Mutating a minibinder against a bacterial carboxymuconolactone decarboxylase-like protein

The target is a bacterial carboxymuconolactone decarboxylase-like domain-containing protein.

Target sequence: MAHINLPEFEQMSPAIQEKARPILEKTGKLGEIFKLLAIDENIYNATDVMVQNYLLKQTHLPYFIKEAIALLISKENSCKMCVDVHKNIAKMLGIDEEQIASILEGIDAMDTEERVKELLRFCIRASRKDNYKITKEDIEHLKNLGWSDKEIVEAVAITGYFNYINTLSNVFGLGEEA

Starting binder: MSKQKKFYKKMLKKAKKLKKKFKKSRKDDGEVILTDEEWEDLKELMYYAIYQFDFSDFEEELEERLQ

The predicted pose of the binder on its target:
């Protein structure tokens, strides 16, 4: 049960109601994260732009890497709701249970290329409060492993997005049982 | 069948079809190339997984709702 009163459909702005209507008609329910974002149309819109452009669209990074970032950052932040959501998305993308378990065990356990592991380790560093200590040489190392500027910026932006959404989920107790 | 159950049945069919395609590509060591329709189906599945949350285990939950 969330720590804050979540609006019902009738309490949402007309613009948010237009987004909610098909979900509600097709499923009979609105998710807690949707309702939380619906409290403030500006928060909903800013969040949905990231969802639409980076999670629901083909981008510079492969879908495997984007979901690995989602799982790793959400685990680092102890966001069980976000871990569960992204386990489901990973399964839809053909990432099997053993691969998901190895990601959640930790980067060293993953059966993937070392340059992918290095990017993911970098994302963990980028998620932390001391990320200001990251240097130009750290970025050049990733580039020497073959990561483009666009790929590195995207990985960091997605890392920041999961810090943002994990914060909202954790602070307001989303996905918690009463 | 209710409108909601029809929707869930369609979503499960889409999810199983895409999952099979992704598994085949991994076995063949090839890139996954999605048609426009398959891409829209994947986007819809992910959209509902993100914004509807009620699907704790997406395929299992959908199958239970169809029983």
């Amino acid at each position: 049960m969330a720590h804050i009163n979540l609006p019902e459909f009738e309490q949402m702005s007309p613009a948010i109601q237009e987004k909610a209507r098909p979900i509600l008609e097709k499923t009979g329910k609105l998710g807690e994260i949707f309702k939380l974002l619906a409290i403030d149309e500006n928060i909903y819109n800013a969040t949905d732009v990231m969802v639409q452009n980076y999670l629901l669209k083909q981008t510079h990074l492969p879908y495997f890497i984007k979901e690995a970032i989602a799982l790793l950052i959400s685990k680092e932040n102890s966001c069980k709701m976000c871990v569960d959501v992204h386990k489901n998305i990973a399964k839809m993308l053909g990432i099997d249970e053993e691969q998901i378990a190895s990601i959640l065990e930790g980067i060293d356990a993953m059966d993937t290329e070392e340059r992918v592991k290095e990017l993911l380790r970098f994302c963990i560093r980028a998620s932390r409060k001391d990320n200001y200590k990251i240097t130009k040489e750290d970025i050049e190392h990733l580039k020497n492993l073959g990561w483009s500027d666009k790929e590195i910026v995207e990985a960091v932006a997605i890392t920041g997005y999961f810090n943002y959404i994990n914060t909202l989920s954790n602070v307001f107790g989303l996905g918690e049982e009463a | 069948m209710s409108k909601q159950k029809k929707f869930y049945k369609k979503m499960l069919k889409k999810a199983k079809k895409l999952k099979k395609k992704f598994k085949k590509s991994r076995k063949d060591d090839g890139e996954v190339i999605l048609t426009d329709e398959e891409w829209e189906d994947l986007k819809e599945l992910m959209y509902y997984a993100i914004y509807q949350f009620d699907f704790s285990d997406f395929e299992e939950e959908l199958e239970e709702r169809l029983q």

All structures and outcomes here are computed predictions, not measurements.

1. Problem: Binder Phe22 rests against target Leu93 and Gly94, and binder Arg26 hydrogen-bonds to that glycine's backbone. What does Phe22Trp/Arg26Lys do to affinity? Solution: Nothing meaningful; predicted affinity holds steady, and the starting design remains the incumbent. The tryptophan adds a hydrogen bond to target Met92's backbone, and the lysine switches to a salt bridge with target Asp96. Packing lost elsewhere may offset these gains.

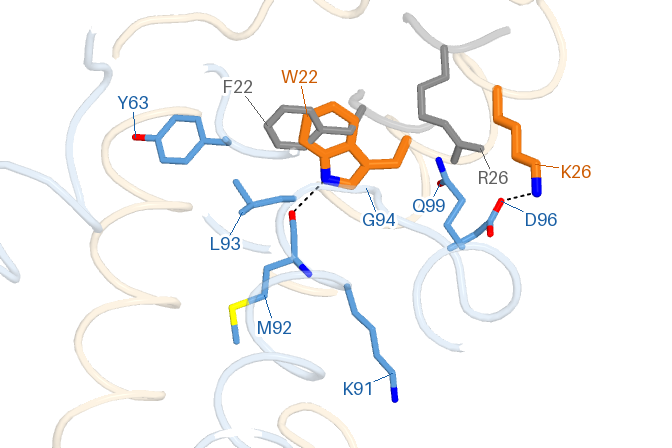
Phe22Trp/Arg26Lys near target Met92, Leu93, Gly94 and Asp96, with old side chains gray, new ones orange and target residues blue. In every panel, a dashed line is a polar contact in that particular model; the text follows the consensus of the predictions, so the two can differ.

2. Problem: Leu45, in the binder's second helix, touches target Met92. Does Leu45Gln make the binder less effective? Solution: No; predicted binding is about equal, and the incumbent stays. Glutamine still reaches the methionine, suggesting that this contact tolerates a polar tip.

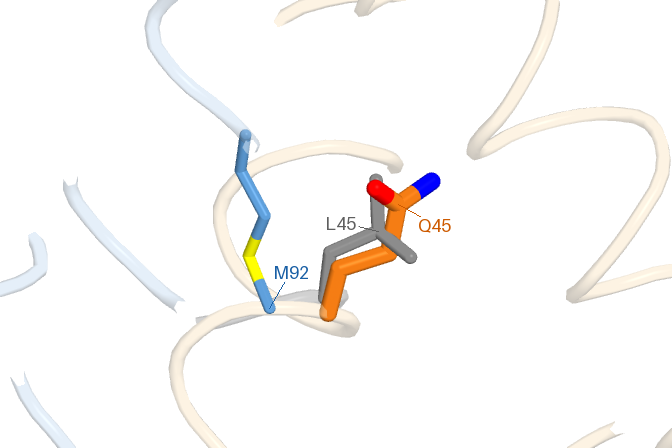
Leu45Gln beside target Met92.

3. Problem: Phe7, in the binder's first helix, lies against target Lys26 and Thr27; Leu66, in its third, has no lasting target contact. How would a version differing only by Phe7Tyr/Leu66Ile compare? Solution: Its predicted affinity is higher, and it becomes the incumbent. Tyrosine keeps both contacts and isoleucine makes none. New packing elsewhere, including binder Ile50 against target Val51, may contribute, but neither mutation can take sole credit.

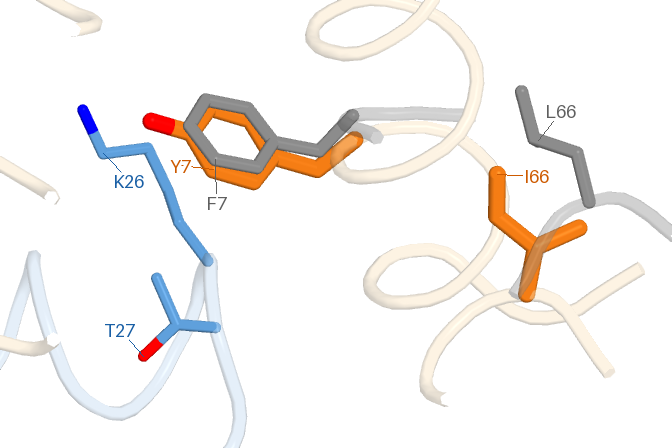
Phe7Tyr/Leu66Ile, with target Lys26 and Thr27.

4. Problem: Binder Met46 nestles among target Leu56, Tyr63 and Ile89, while binder Arg65 sits against the like-charged target Lys29. Does Met46Ile/Arg65Glu help, hurt or do neither? Solution: It hurts predicted binding badly and is dropped. Isoleucine keeps the same partners, and glutamate forms no steady salt bridge. A branched side chain may fit this hydrophobic patch poorly, though either mutation could be responsible.

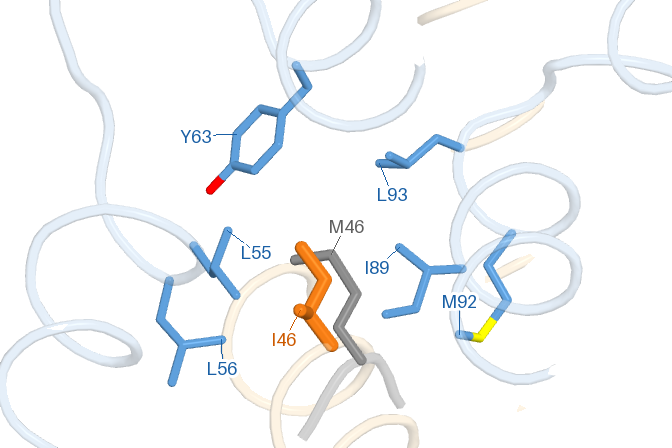
Met46Ile among target Leu56, Tyr63 and Ile89.

5. Problem: Binder Ser56 and Phe58 hydrogen-bond through their backbones to target Asn88, and the ring covers target Asn88 and Met92. Should we expect Ser56Ala/Phe58Ala to boost binding? Solution: No, expect a decline. Binder Ala56 merely touches the asparagine, and Ala58 loses contact. The missing hydrogen bonds and ring packing probably account for the loss.

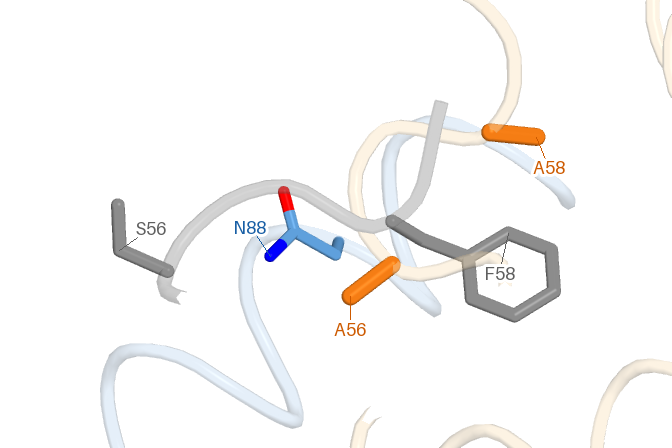
Ser56Ala/Phe58Ala near target Asn88, with the old binder laid onto the new pose.

6. Problem: Asp54, in a binder loop, forms a salt bridge with target Lys29. Could Asp54Gly cost the binder some grip? Solution: Yes, the modelled grip loosens, so the incumbent stays. Glycine makes no steady target contact and, lacking a side chain, may leave the loop too flexible.

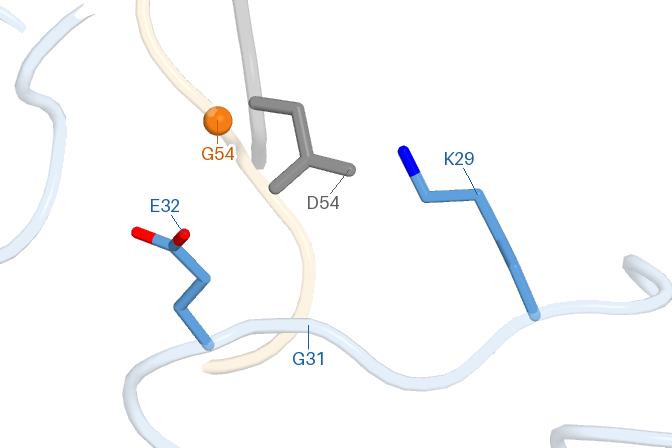
Asp54Gly near target Lys29, Gly31 and Glu32.

7. Problem: Start again from binder Asp54, paired with target Lys29. What does Asp54Asn do to affinity? Solution: Predicted affinity holds steady, and aspartate is retained. Asparagine also gives up the salt bridge, so glycine's penalty more likely reflects loop conformation than lost charge.

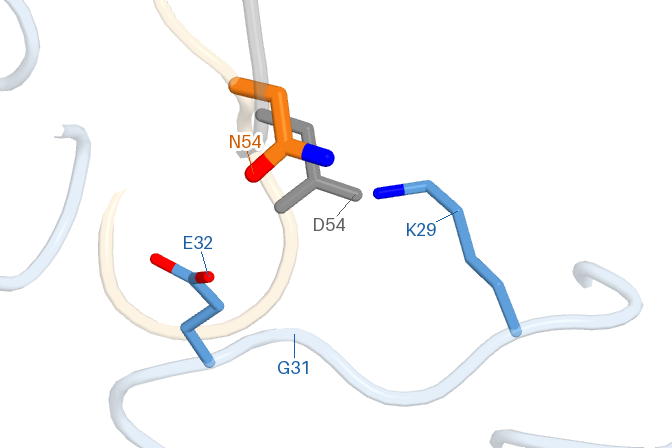
Asp54Asn near target Lys29, Gly31 and Glu32.

8. Problem: In the same loop, binder Phe53 leans on target Asp84, Val85 and Asn88. Does Phe53Gln make the binder less effective? Solution: No, it is predicted to bind better and becomes the incumbent. Glutamine still touches the valine and now hydrogen-bonds to the asparagine. An amide probably suits this partly polar surface better than a phenyl ring does.

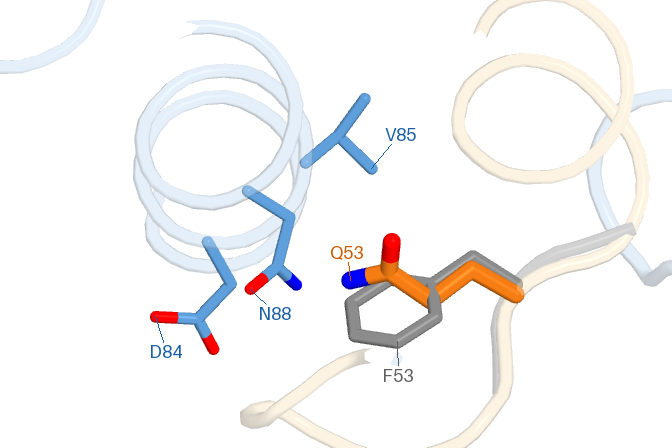
Phe53Gln beside target Asp84, Val85 and Asn88.

9. Problem: Binder Met46 now contacts target Leu56 and Ile89. Imagine changing only Met46Leu: how would affinity compare? Solution: It is predicted to be lower, so methionine stays. Leucine keeps both partners, but binder Gln53 loses its hydrogen bond. As with isoleucine, branching may prevent a fit that flexible methionine achieves.

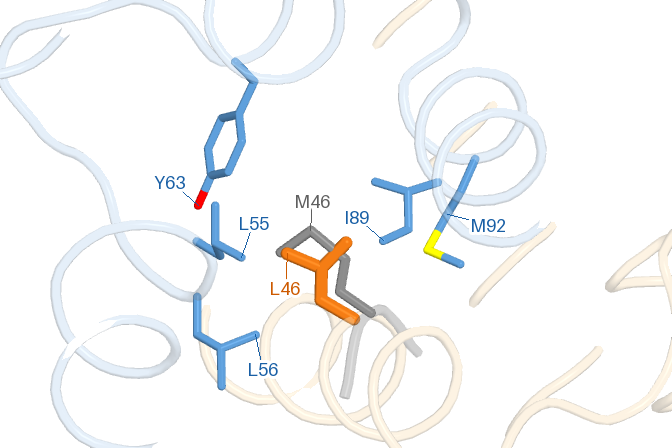
Met46Leu near target Leu56 and Ile89.

10. Problem: Ala49, in the binder's second helix, touches target Ile89. Is Ala49Phe helpful, harmful or neutral? Solution: Harmful to predicted binding, and it is dropped. The ring reaches target Asn88 as well, but binder Ile50 parts from target Leu56. The added bulk may disturb how the helix sits.

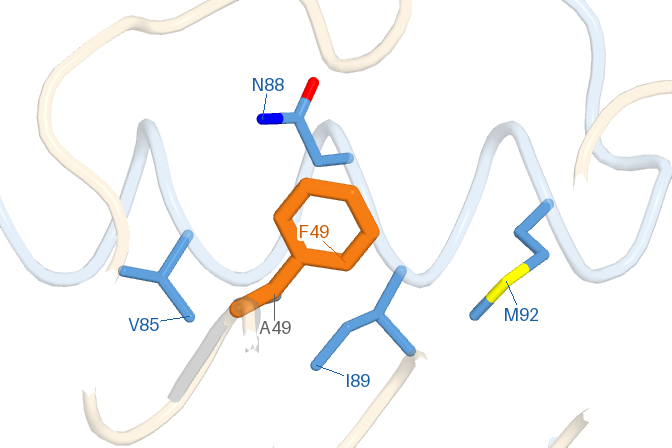
Ala49Phe near target Val85, Asn88, Ile89 and Met92.

11. Problem: Binder Gln52 touches target Ile23 and Leu30 and hydrogen-bonds with target Thr27, Lys29 and Gly31. Should we expect Gln52Asn to boost binding? Solution: No, expect a steep decline. Asparagine keeps only the bond to the threonine and a contact with the lysine. One methylene shorter, it probably cannot span the whole network.

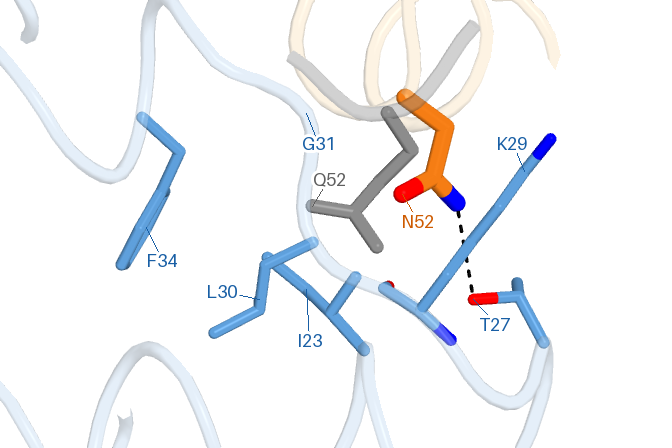
Gln52Asn among target Ile23, Thr27, Lys29, Leu30 and Gly31.

12. Problem: Binder Ala49 meets target Ile89, and binder Phe55 only grazes target Asn88. Could Ala49Phe/Phe55Asn cost some grip? Solution: Yes, the computed grip loosens, and neither mutation is kept. The new ring adds packing against target Asn88, to which the backbone of binder Asn55 now hydrogen-bonds. Bulk at position 49 is the likelier culprit, given trial 10.

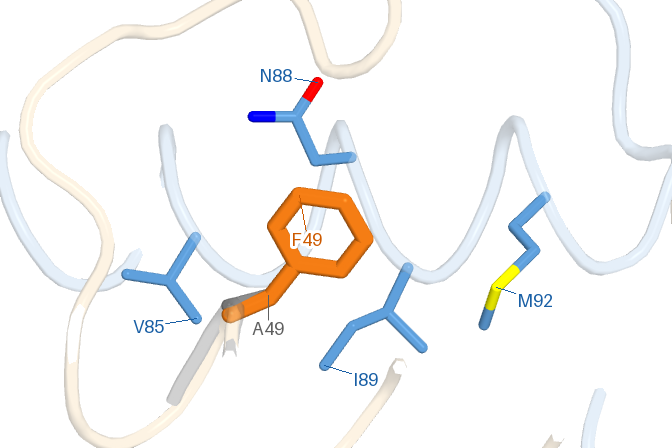
Ala49Phe beside target Asn88 and Ile89.

13. Problem: Binder Lys43 lies against target Leu56, and binder Phe55 brushes target Asn88. What does Lys43Glu/Phe55Asn do to affinity? Solution: Nothing meaningful in the prediction; the incumbent stays. Both replacements keep the old contacts, suggesting that neither the positive charge nor the ring is essential.

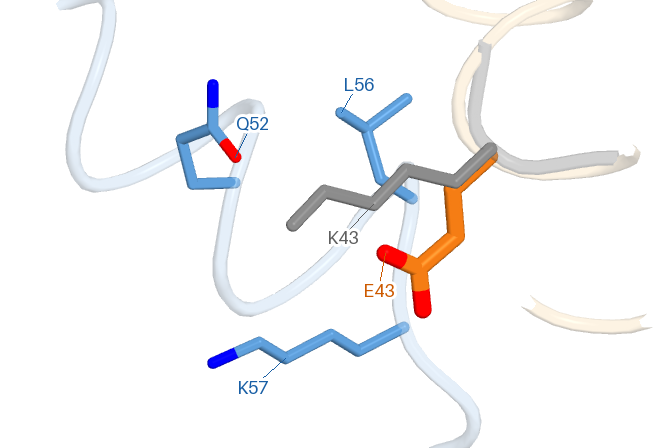
Lys43Glu near target Gln52, Leu56 and Lys57.

14. Problem: Binder Lys43 touches target Leu56, while binder Gln52 bonds with target Thr27, Lys29 and Gly31. Does Lys43Glu/Gln52Asn make the binder less effective? Solution: Yes, predicted binding is far weaker. Glutamate keeps its contact; asparagine bonds to the threonine and glycine but loses the bonds to the lysine and the contact with target Leu30. Trials 11 and 13 point to the shortened amide as the cause.

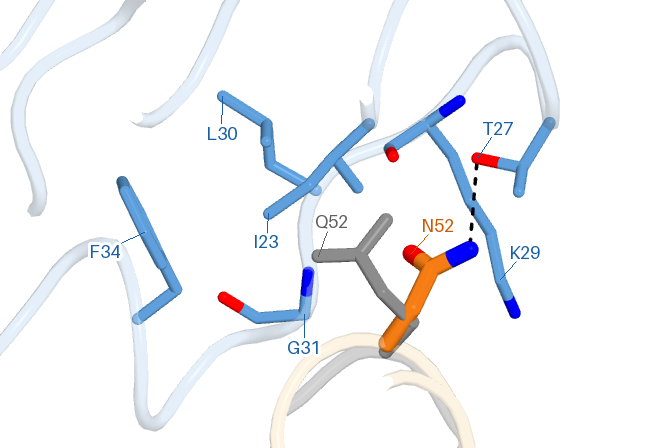
Gln52Asn near target Thr27, Lys29, Leu30 and Gly31.

15. Problem: Lys19, in the binder's first helix, has no steady target partner. How would a version differing only by Lys19His compare? Solution: Its predicted affinity is lower. Histidine bonds to target Lys91's backbone and touches target Gly94, but binder Tyr8 and Arg26 lose their bonds to the backbones of target Thr27 and Gly94, perhaps a poor trade.

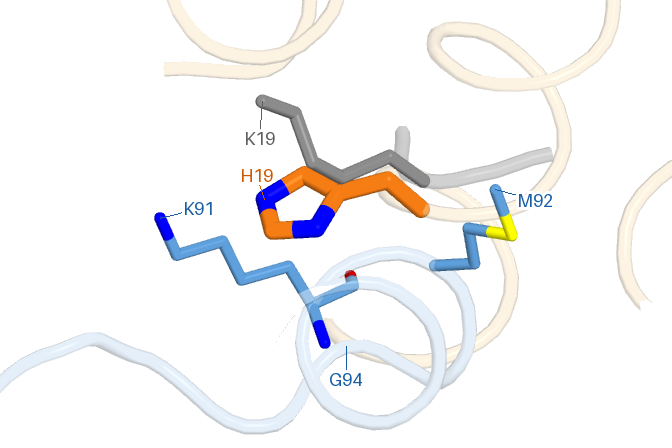
Lys19His near target Lys91, Met92 and Gly94.

The best design is the incumbent from trial 8, which carries Phe7Tyr/Phe53Gln/Leu66Ile and is predicted to bind far better than the start.

Final binder: MSKQKKYYKKMLKKAKKLKKKFKKSRKDDGEVILTDEEWEDLKELMYYAIYQQDFSDFEEELEERIQ

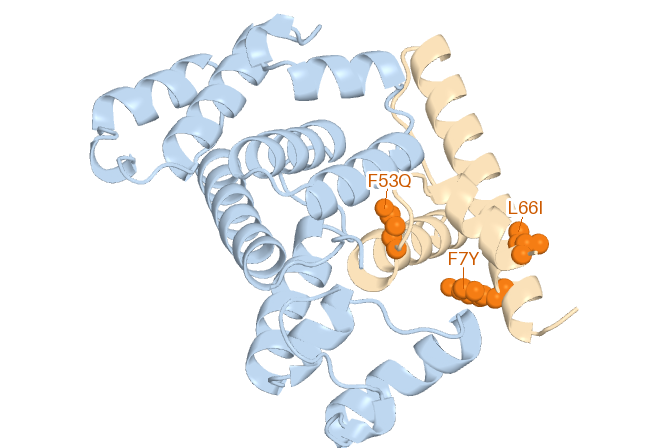
The final complex, with the target pale blue, the binder pale orange and the Phe7Tyr/Phe53Gln/Leu66Ile side chains as orange spheres.

The predictions favor a second helix that presents flexible Met46 and small Ala49 to the hydrophobic patch around target Leu56 and Ile89, with binder Gln52 long enough to bond with target Thr27, Lys29 and Gly31. Binder Ile50 and Tyr51 also sit in the interface, though neither is varied. Near target Asn88, they favor glutamine at binder position 53 and keeping the Ser56 and Phe58 pair. Binder Tyr7 and Ile66 are supported only together.

Binder positions 43, 45 and 55 appear tolerant, and 54 accepts aspartate or asparagine. The predictions disfavor shortening 52, branching at 46, bulk at 49, glycine at 54 and histidine at 19, even where the mutation adds a contact.